Side-chain changes in a minibinder against a cytochrome c-type biogenesis protein H domain

The target was the cytochrome c-type biogenesis protein H Ig-like domain-containing protein from Halobacteriovoraceae: MNIIKLSILSVIMYAAFSVQAESLSGIVNIKGKVPKGTLYIFAKKFGSAMPMPLAVQRIESPKYPVKFMLDESKKMIPSIPFKGPFVIVARISPSGSAMDKTGVEVKTSKPISLGAKDIQLTLIGNQ

The starting design was a 79-residue helical minibinder: MSEEEWKKELLPFWLKEMKRYVKERKKNPPPPGDPGYDPEEEFKYFIAYLKYLKEQLPNDEEAAEIDELIEEEIKEHKQ

Computed backbone of the complex, before any changes:
């Protein structure tokens, strides 16, 4: 039966994915009316003034609440270590460009350690 | 579009932001000793970012701009 073969493949793929020690995850919510647009989620080094982030996730058609995960696959530069402490930034880009800062943005306030799983970010719009 | 492709599309934006950062830092130097600030790590990351940008951007004019930023950062770090 094709159903049994699909179930076995799902279990194997799930088991291979279980070793995930070097990531950041959480949820982006909204409150109030925010502009439509692409959602960018950045991991930056906490305390750094460096404008370029360590890692970026782009979500073109976000449906809130948005679950996110930043790991080695999301790094901007392969040769730079993905290690904390971090600040996590969520930004809505109405034009879809990462350069567009005309939307709304929120940042974590406390330093975030690698492996943090329940990062909560709320984008607050106008009412 | 793959993640690697859209990340590469961001690289000219990041070069622009790195140039702006250098200009702003000269006007308003960060105070030493801020919590979480590590000047050796900042220097290493700054150089690594610029070298990567130089590798990926095909333009000779941009490469020269990046070399100038690298030279300036090395000079400032030695102070």
């Amino acid at each position: 039966m094709n159903i049994i073969k699909l179930s076995i493949l799902s279990v194997i793929m799930y088991a291979a994915f279980s070793v995930q020690a070097e990531s950041l995850s959480g949820i982006v919510n909204i409150k109030g009316k925010v502009p439509k647009g692409t959602l960018y989620i950045f991991a930056k080094k906490f305390g750094s003034a460096m404008p370029m982030p360590l890692a970026v996730q782009r979500i073109e058609s976000p449906k809130y609440p948005v679950k996110f995960m930043l790991d080695e696959s999301k790094k901007m530069i392969p040769s730079i270590p993905f290690k904390g402490p971090f600040v996590i930034v969520a930004r809505i880009s109405p034009s879809g460009s990462a350069m567009d800062k005309t939307g709304v943005e929120v940042k974590t306030s406390k330093p975030i350690s690698l492996g943090a799983k329940d990062i909560q970010l709320t984008l607050i719009g106008n009412q | 579009m793959s993640e690697e492709e859209w990340k590469k599309e961001l690289l000219p934006f990041w070069l622009k932001e790195m140039k702006r950062y250098v200009k702003e830092r000269k006007k308003n130097p960060p105070p030493p000793g801020d919590p979480g600030y590590d000047p050796e790590e900042e220097f290493k990351y700054f150089i690594a970012y610029l070298k990567y940008l130089k590798e990926q951007l095909p333009n000779d004019e941009e490469a020269a701009e990046i070399d100038e930023l690298i030279e300036e950062e090395i000079k400032e770090h030695k102070q």

The site comprised target strand residues, including Val56 to Arg58, and loops spanning Phe46 to Pro53, Ser73 to Ile80, and Ala98 to Met99. Binder helices 1 and 2 faced this surface, which is rich in methionine and proline. All structures and outcomes were computed, and none was tested in the laboratory. Each round changed the baseline, the best binder up to that point.

1. With p.Leu10Lys/p.Tyr21Leu, predicted binding was weaker, and the baseline stood. In helix 1, Lys10 reached target Met99 as well as Ala98, while Leu21 kept the tyrosine's contacts with target Ala49 and Pro51. Binder Lys7, however, lost its hydrogen bonds to the target backbone. A charge beside nonpolar groups may have been costly.

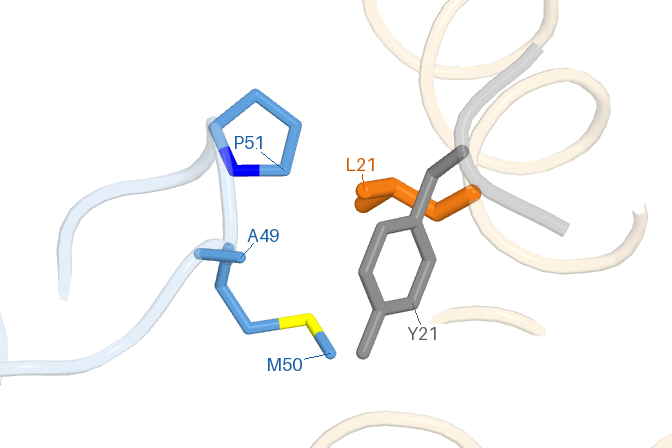
The p.Tyr21Leu change near target Ala49, Met50 and Pro51, with the old binder laid onto the new pose (old side chain gray, new orange, target residues blue). Dashes in these pictures mark polar contacts in a single prediction; the text follows the consensus of the predictions, so the two can differ.

2. The single change p.Tyr37Phe left predicted binding about the same and was not kept. This binder loop residue only grazed target Gly47 in either form, suggesting that its hydroxyl contributed little.

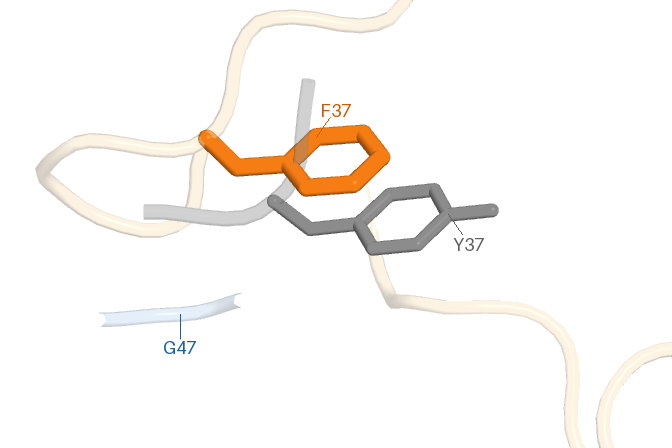
The p.Tyr37Phe change beside target Gly47.

3. Predicted binding weakened with p.Glu17Trp/p.Tyr21Val/p.Tyr45Met, which was discarded. In helix 1, Trp17 added contact with target Met99, but Val21 retained Pro51 without reaching Ala49. In helix 2, Met45 exchanged target Leu54 and Ile80 for Lys45. Lost nonpolar contact may have outweighed the tryptophan's gain.

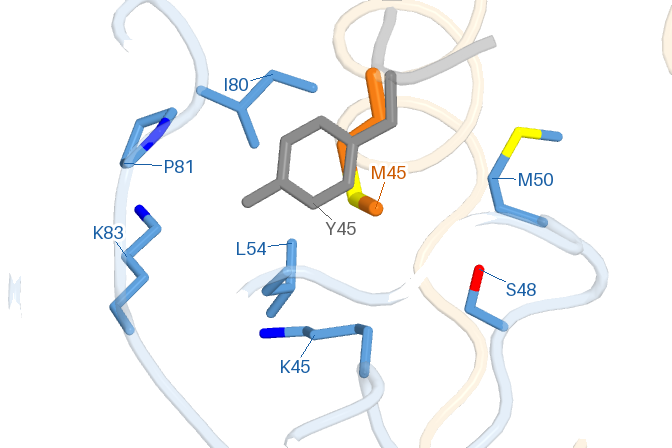
The p.Tyr45Met change among target Lys45, Met50, Leu54 and Ile80.

4. The pair p.Trp6Gln/p.Glu42Tyr gave weaker predicted binding and was dropped. Trp6 in helix 1 had rested against target Val56 and Arg58, whereas glutamine merely brushed Arg58. Tyr42 in helix 2 still touched target Ser48 and Met50 but lacked the glutamate's hydrogen bonds to Ser48 and the Ala49 backbone. Either loss could have been responsible.

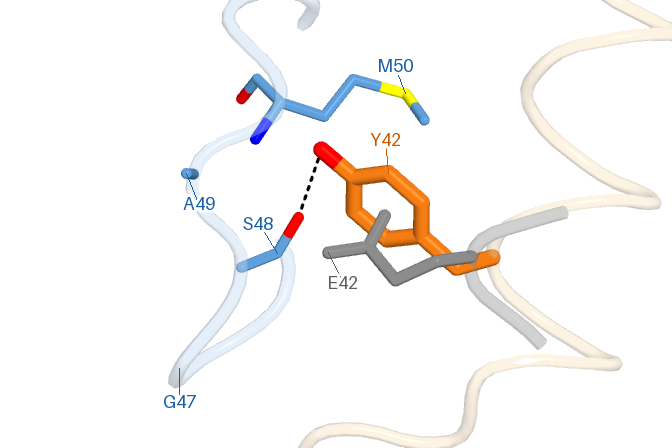
The p.Glu42Tyr change near target Ser48, Ala49 and Met50.

5. After p.Arg20Lys/p.Pro35Arg, predicted binding was essentially unchanged, so the baseline remained. Arg20 in helix 1 had lain near the like charge of target Lys101, and lysine made no lasting contact. Binder loop position 35 stayed at the fringe of target Phe46 and Gly47. Both positions appeared peripheral.

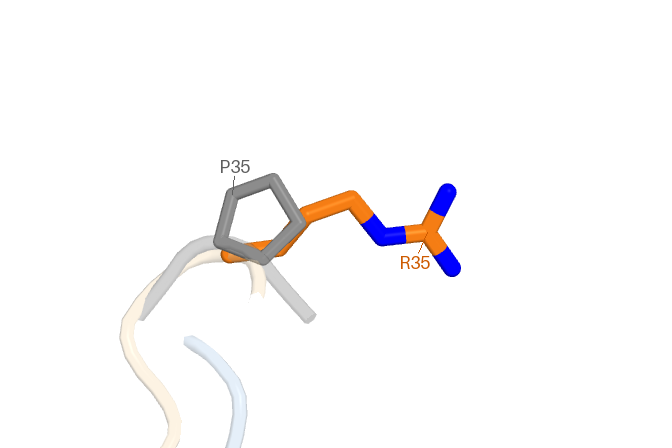
The p.Pro35Arg change, with no target residue close enough to be drawn.

6. Introducing p.Lys7Glu/p.Tyr21Asp weakened predicted binding, and neither change was retained. Binder Lys7 had hydrogen-bonded to the backbone of target Ser73 and Lys75, and Tyr21 had covered target Ala49 and Pro51. The variant could not be placed reliably, so its contacts were unknown. Carboxylates would be expected to suit neither backbone carbonyls nor a nonpolar patch.

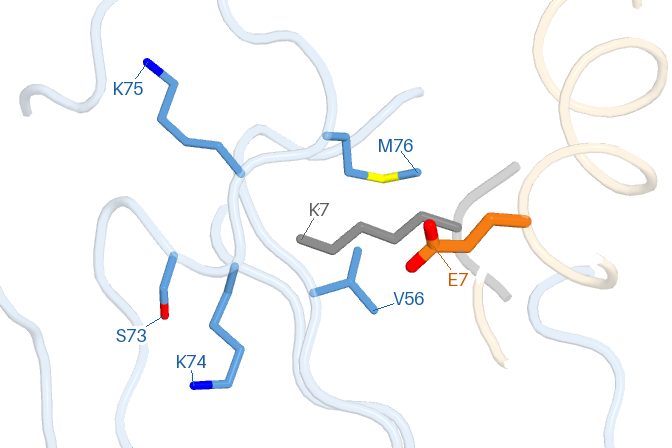
The p.Lys7Glu change with target Val56 and Ser73 to Met76.

7. Predicted binding held level with p.Lys7Gln/p.Phe46His, which was not adopted. Gln7 replaced the lysine's contacts with a hydrogen bond to the backbone of target Lys74, and His46 in helix 2 touched target Met50 as phenylalanine had. A neutral donor seemed tolerable at position 7 in this setting.

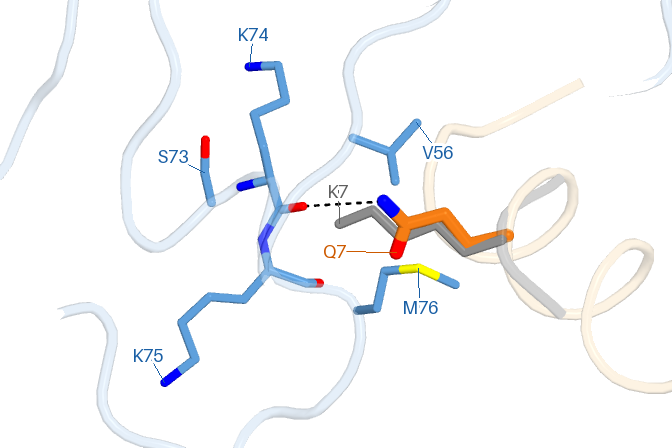
The p.Lys7Gln change beside target Ser73, Lys74 and Lys75.

8. The set p.Lys7Val/p.Tyr21Phe/p.Tyr49Trp was predicted to bind more weakly and was set aside. Val7 touched target Met76, but its side chain could donate no hydrogen bond. Phe21 added target Met50. Trp49 in helix 2 gained target Met76 while losing Ile80 and the tyrosine's bonds to the Met52 and Pro53 backbone. The added nonpolar contacts apparently did not offset the losses.

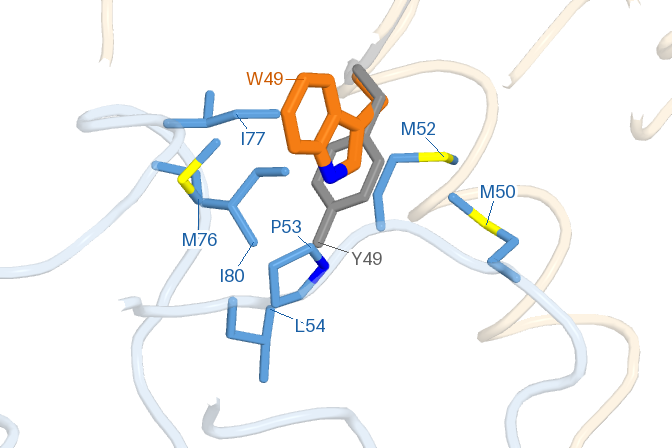
The p.Tyr49Trp change among target Met50, Met52, Pro53, Met76, Ile77 and Ile80.

9. With p.Phe13Glu, predicted binding was stronger, and this variant became the baseline. Glu13 in helix 1 lay against target Met99 as the ring had, while binder Lys7 gained target Val56 and binder Glu17 gained Met99. Removing a bulky ring may have let the helix settle differently, although the contacts did not establish a cause.

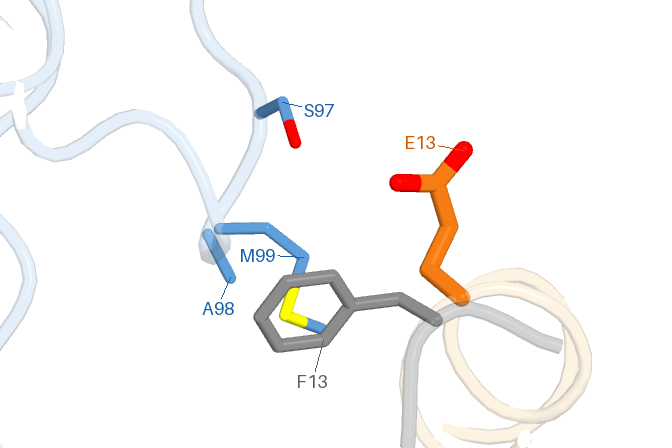
The p.Phe13Glu change near target Ser97, Ala98 and Met99.

10. The pair p.Trp14Tyr/p.Phe46Val strengthened predicted binding and was carried forward. Tyr14 in helix 1 kept target Pro51, Met52, Pro53 and Met99, exchanging Phe42 for Met76. Val46 drew back from target Met50, while binder Tyr21 gained Met50 and binder Met18 gained Met52. Smaller side chains may have fitted this protruding loop more easily, but neither change was tested alone.

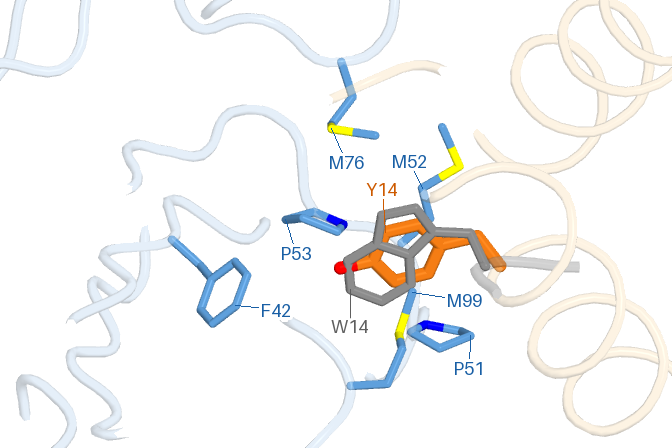
The p.Trp14Tyr change among target Phe42, Pro51 to Pro53, Met76 and Met99.

11. Stronger predicted binding followed p.Lys7Arg/p.Tyr45Asn/p.Tyr49Ser, making this the new baseline. Arg7 hydrogen-bonded to the backbone of target Val56 and Lys74, in place of Ser73 and Lys75. Asn45 kept target Met50 and Ile80 but lost Leu54 and a backbone bond to Pro81. Ser49 gave up the tyrosine's extensive packing and its bonds to the backbone of target Met52 to Leu54. Binder Trp6 gained target Gln57, and binder Val46 gained Met50. A slimmer helix 2 may have seated better, but the contacts alone did not explain the gain.

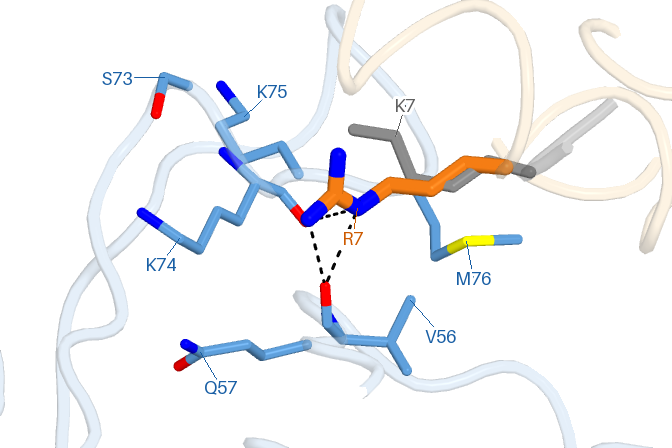
The p.Lys7Arg change near target Val56 and Ser73 to Met76.

12. Predicted binding fell with p.Arg7Gln/p.Tyr14Phe/p.Glu42Thr, and the baseline was kept. Gln7 preserved the arginine's backbone bonds, though not its packing against target Lys74, and Phe14 kept the tyrosine's partners. Thr42 lost contact with the target, including the hydrogen bond to Ser48. That was the clearest loss, although the missing charge or hydroxyl could also have mattered.

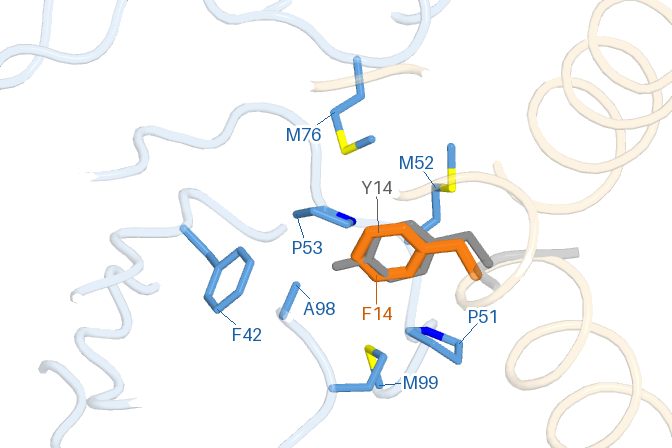
The p.Tyr14Phe change among target Pro51 to Pro53, Met76 and Met99.

13. The combination p.Leu10Tyr/p.Tyr21Leu/p.Asn45Val made predicted binding far weaker and was rejected. Tyr10 left target Met76 to lie along Ser97 to Met99, bonding to the Ala98 backbone. Leu21 kept target Met50 but lost Ala49 and Pro51, while Val45 retained the asparagine's partners. Binder Trp6, Met18 and Glu41 also lost contacts, suggesting a disturbance across the interface.

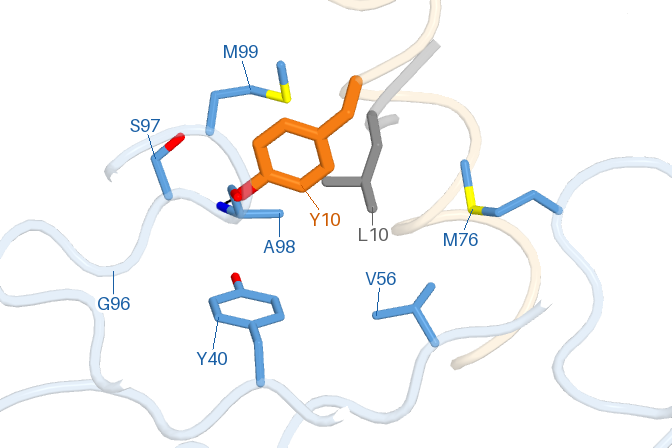
The p.Leu10Tyr change near target Met76 and Ser97 to Met99.

14. Little difference in predicted binding came from p.Glu3Lys/p.Ala48Glu/p.Leu53Val, which was not taken forward. Position 3 in helix 1 had no stable partner with either charge. In helix 2, Glu48 kept target Ile80 and added a hydrogen bond to Ser79, while the shorter Val53 nearly lost target Met52. These effects may have cancelled or simply been small.

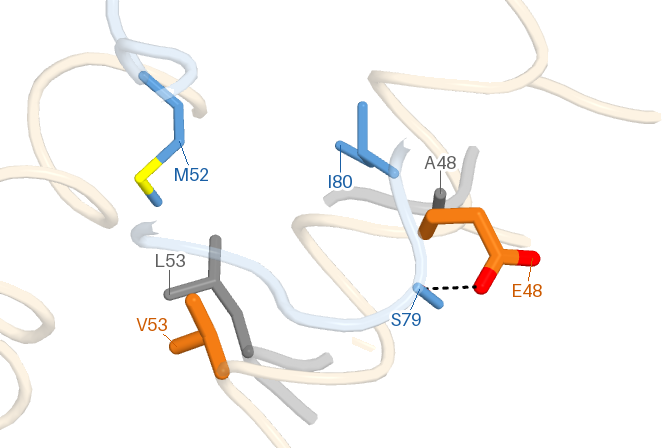
The p.Ala48Glu/p.Leu53Val changes beside target Met52, Ser79 and Ile80.

15. With p.Arg7Lys/p.Leu53Met/p.Ala64Lys, predicted binding was comparable, and the baseline stayed. Lys7 returned to the backbone of target Ser73 and Lys75, Met53 maintained contact with target Met52, and position 64 in helix 3 remained outside the interface. Lysine thus seemed a workable substitute, which cautioned against crediting arginine alone for round 11.

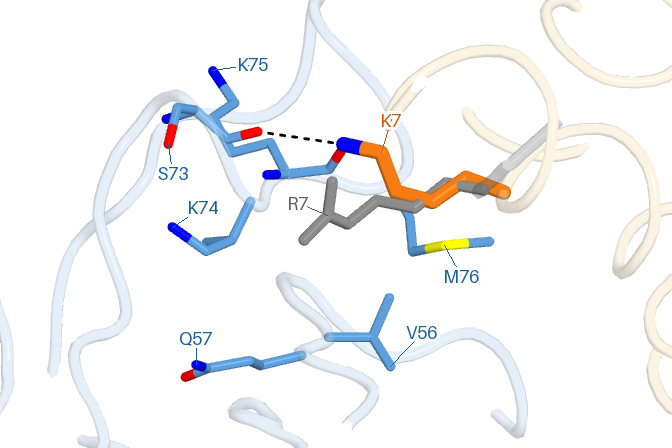
The p.Arg7Lys change near target Val56 and Ser73 to Met76.

16. The pair p.Arg7Phe/p.Leu11Ala weakened predicted binding and was dropped. Phe7 lay against target Met52 and Met76 without the arginine's backbone bonds. Ala11 in helix 1 lost the leucine's marginal contact with those methionines. As in round 8, a nonpolar residue at position 7 seemed a poor substitute for a donor.

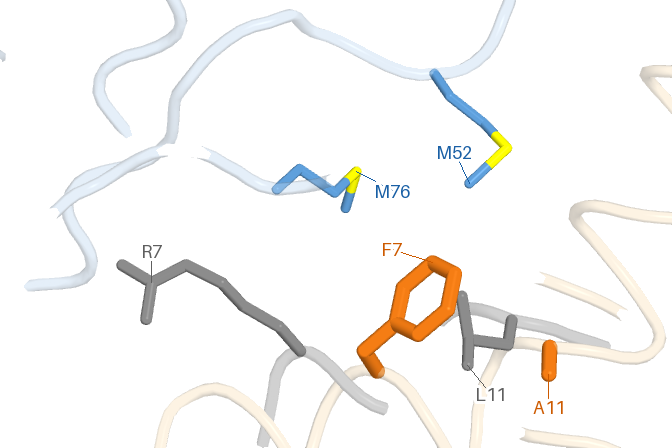
The p.Arg7Phe/p.Leu11Ala changes near target Met52 and Met76, with the old binder laid onto the new pose.

17. Predicted binding was weaker with p.Tyr21Val/p.Glu42Asp, so the baseline remained. Val21 held target Pro51 but lost Ala49 and Met50. Asp42 still hydrogen-bonded to target Ser48 but no longer lay against it, and binder Met18 lost target Met50 and Met52. The shorter side chains probably covered this loop less well.

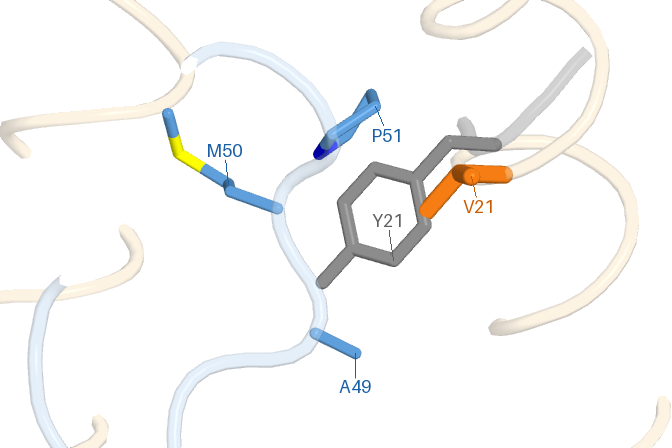
The p.Tyr21Val change beside target Ala49, Met50 and Pro51.

The best design came from round 11 and carried p.Lys7Arg/p.Phe13Glu/p.Trp14Tyr/p.Tyr45Asn/p.Phe46Val/p.Tyr49Ser. Its predicted binding was far stronger than that of the starting design, and its interface was modelled with confidence: MSEEEWRKELLPEYLKEMKRYVKERKKNPPPPGDPGYDPEEEFKNVIASLKYLKEQLPNDEEAAEIDELIEEEIKEHKQ

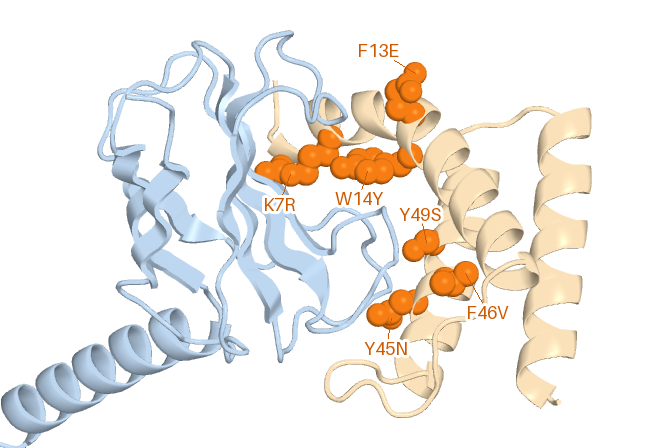
The final complex, with the target pale blue, the binder pale orange and side chains that differ from the start as orange spheres.

Against this target, the predictions favored a helix 1 that combined nonpolar coverage with hydrogen bonds to the target backbone. Binder Trp6 covered target Val56 to Arg58, and Leu10 met Met76 and Ala98. Binder Tyr14, Met18 and Tyr21 enclosed target Ala49 to Pro53. Position 7 suited a long donor, arginine or lysine, with mixed results for glutamine. Beside target Met99, glutamate was preferred to phenylalanine at binder position 13, the only gain isolated to one change.

On helix 2, the predictions favored Glu42 reaching target Ser48 and, as a group, small residues at positions 45, 46 and 49. Binder Glu41 formed a salt bridge with target Lys45, and Tyr52 met target Ile77 and Pro78. Changes to avoid were acidic or nonpolar residues at position 7 and replacements of Trp6, Leu10, Tyr21 or Glu42, although each was tested only alongside other changes. More bulk or more contacts did not reliably mean stronger predicted binding.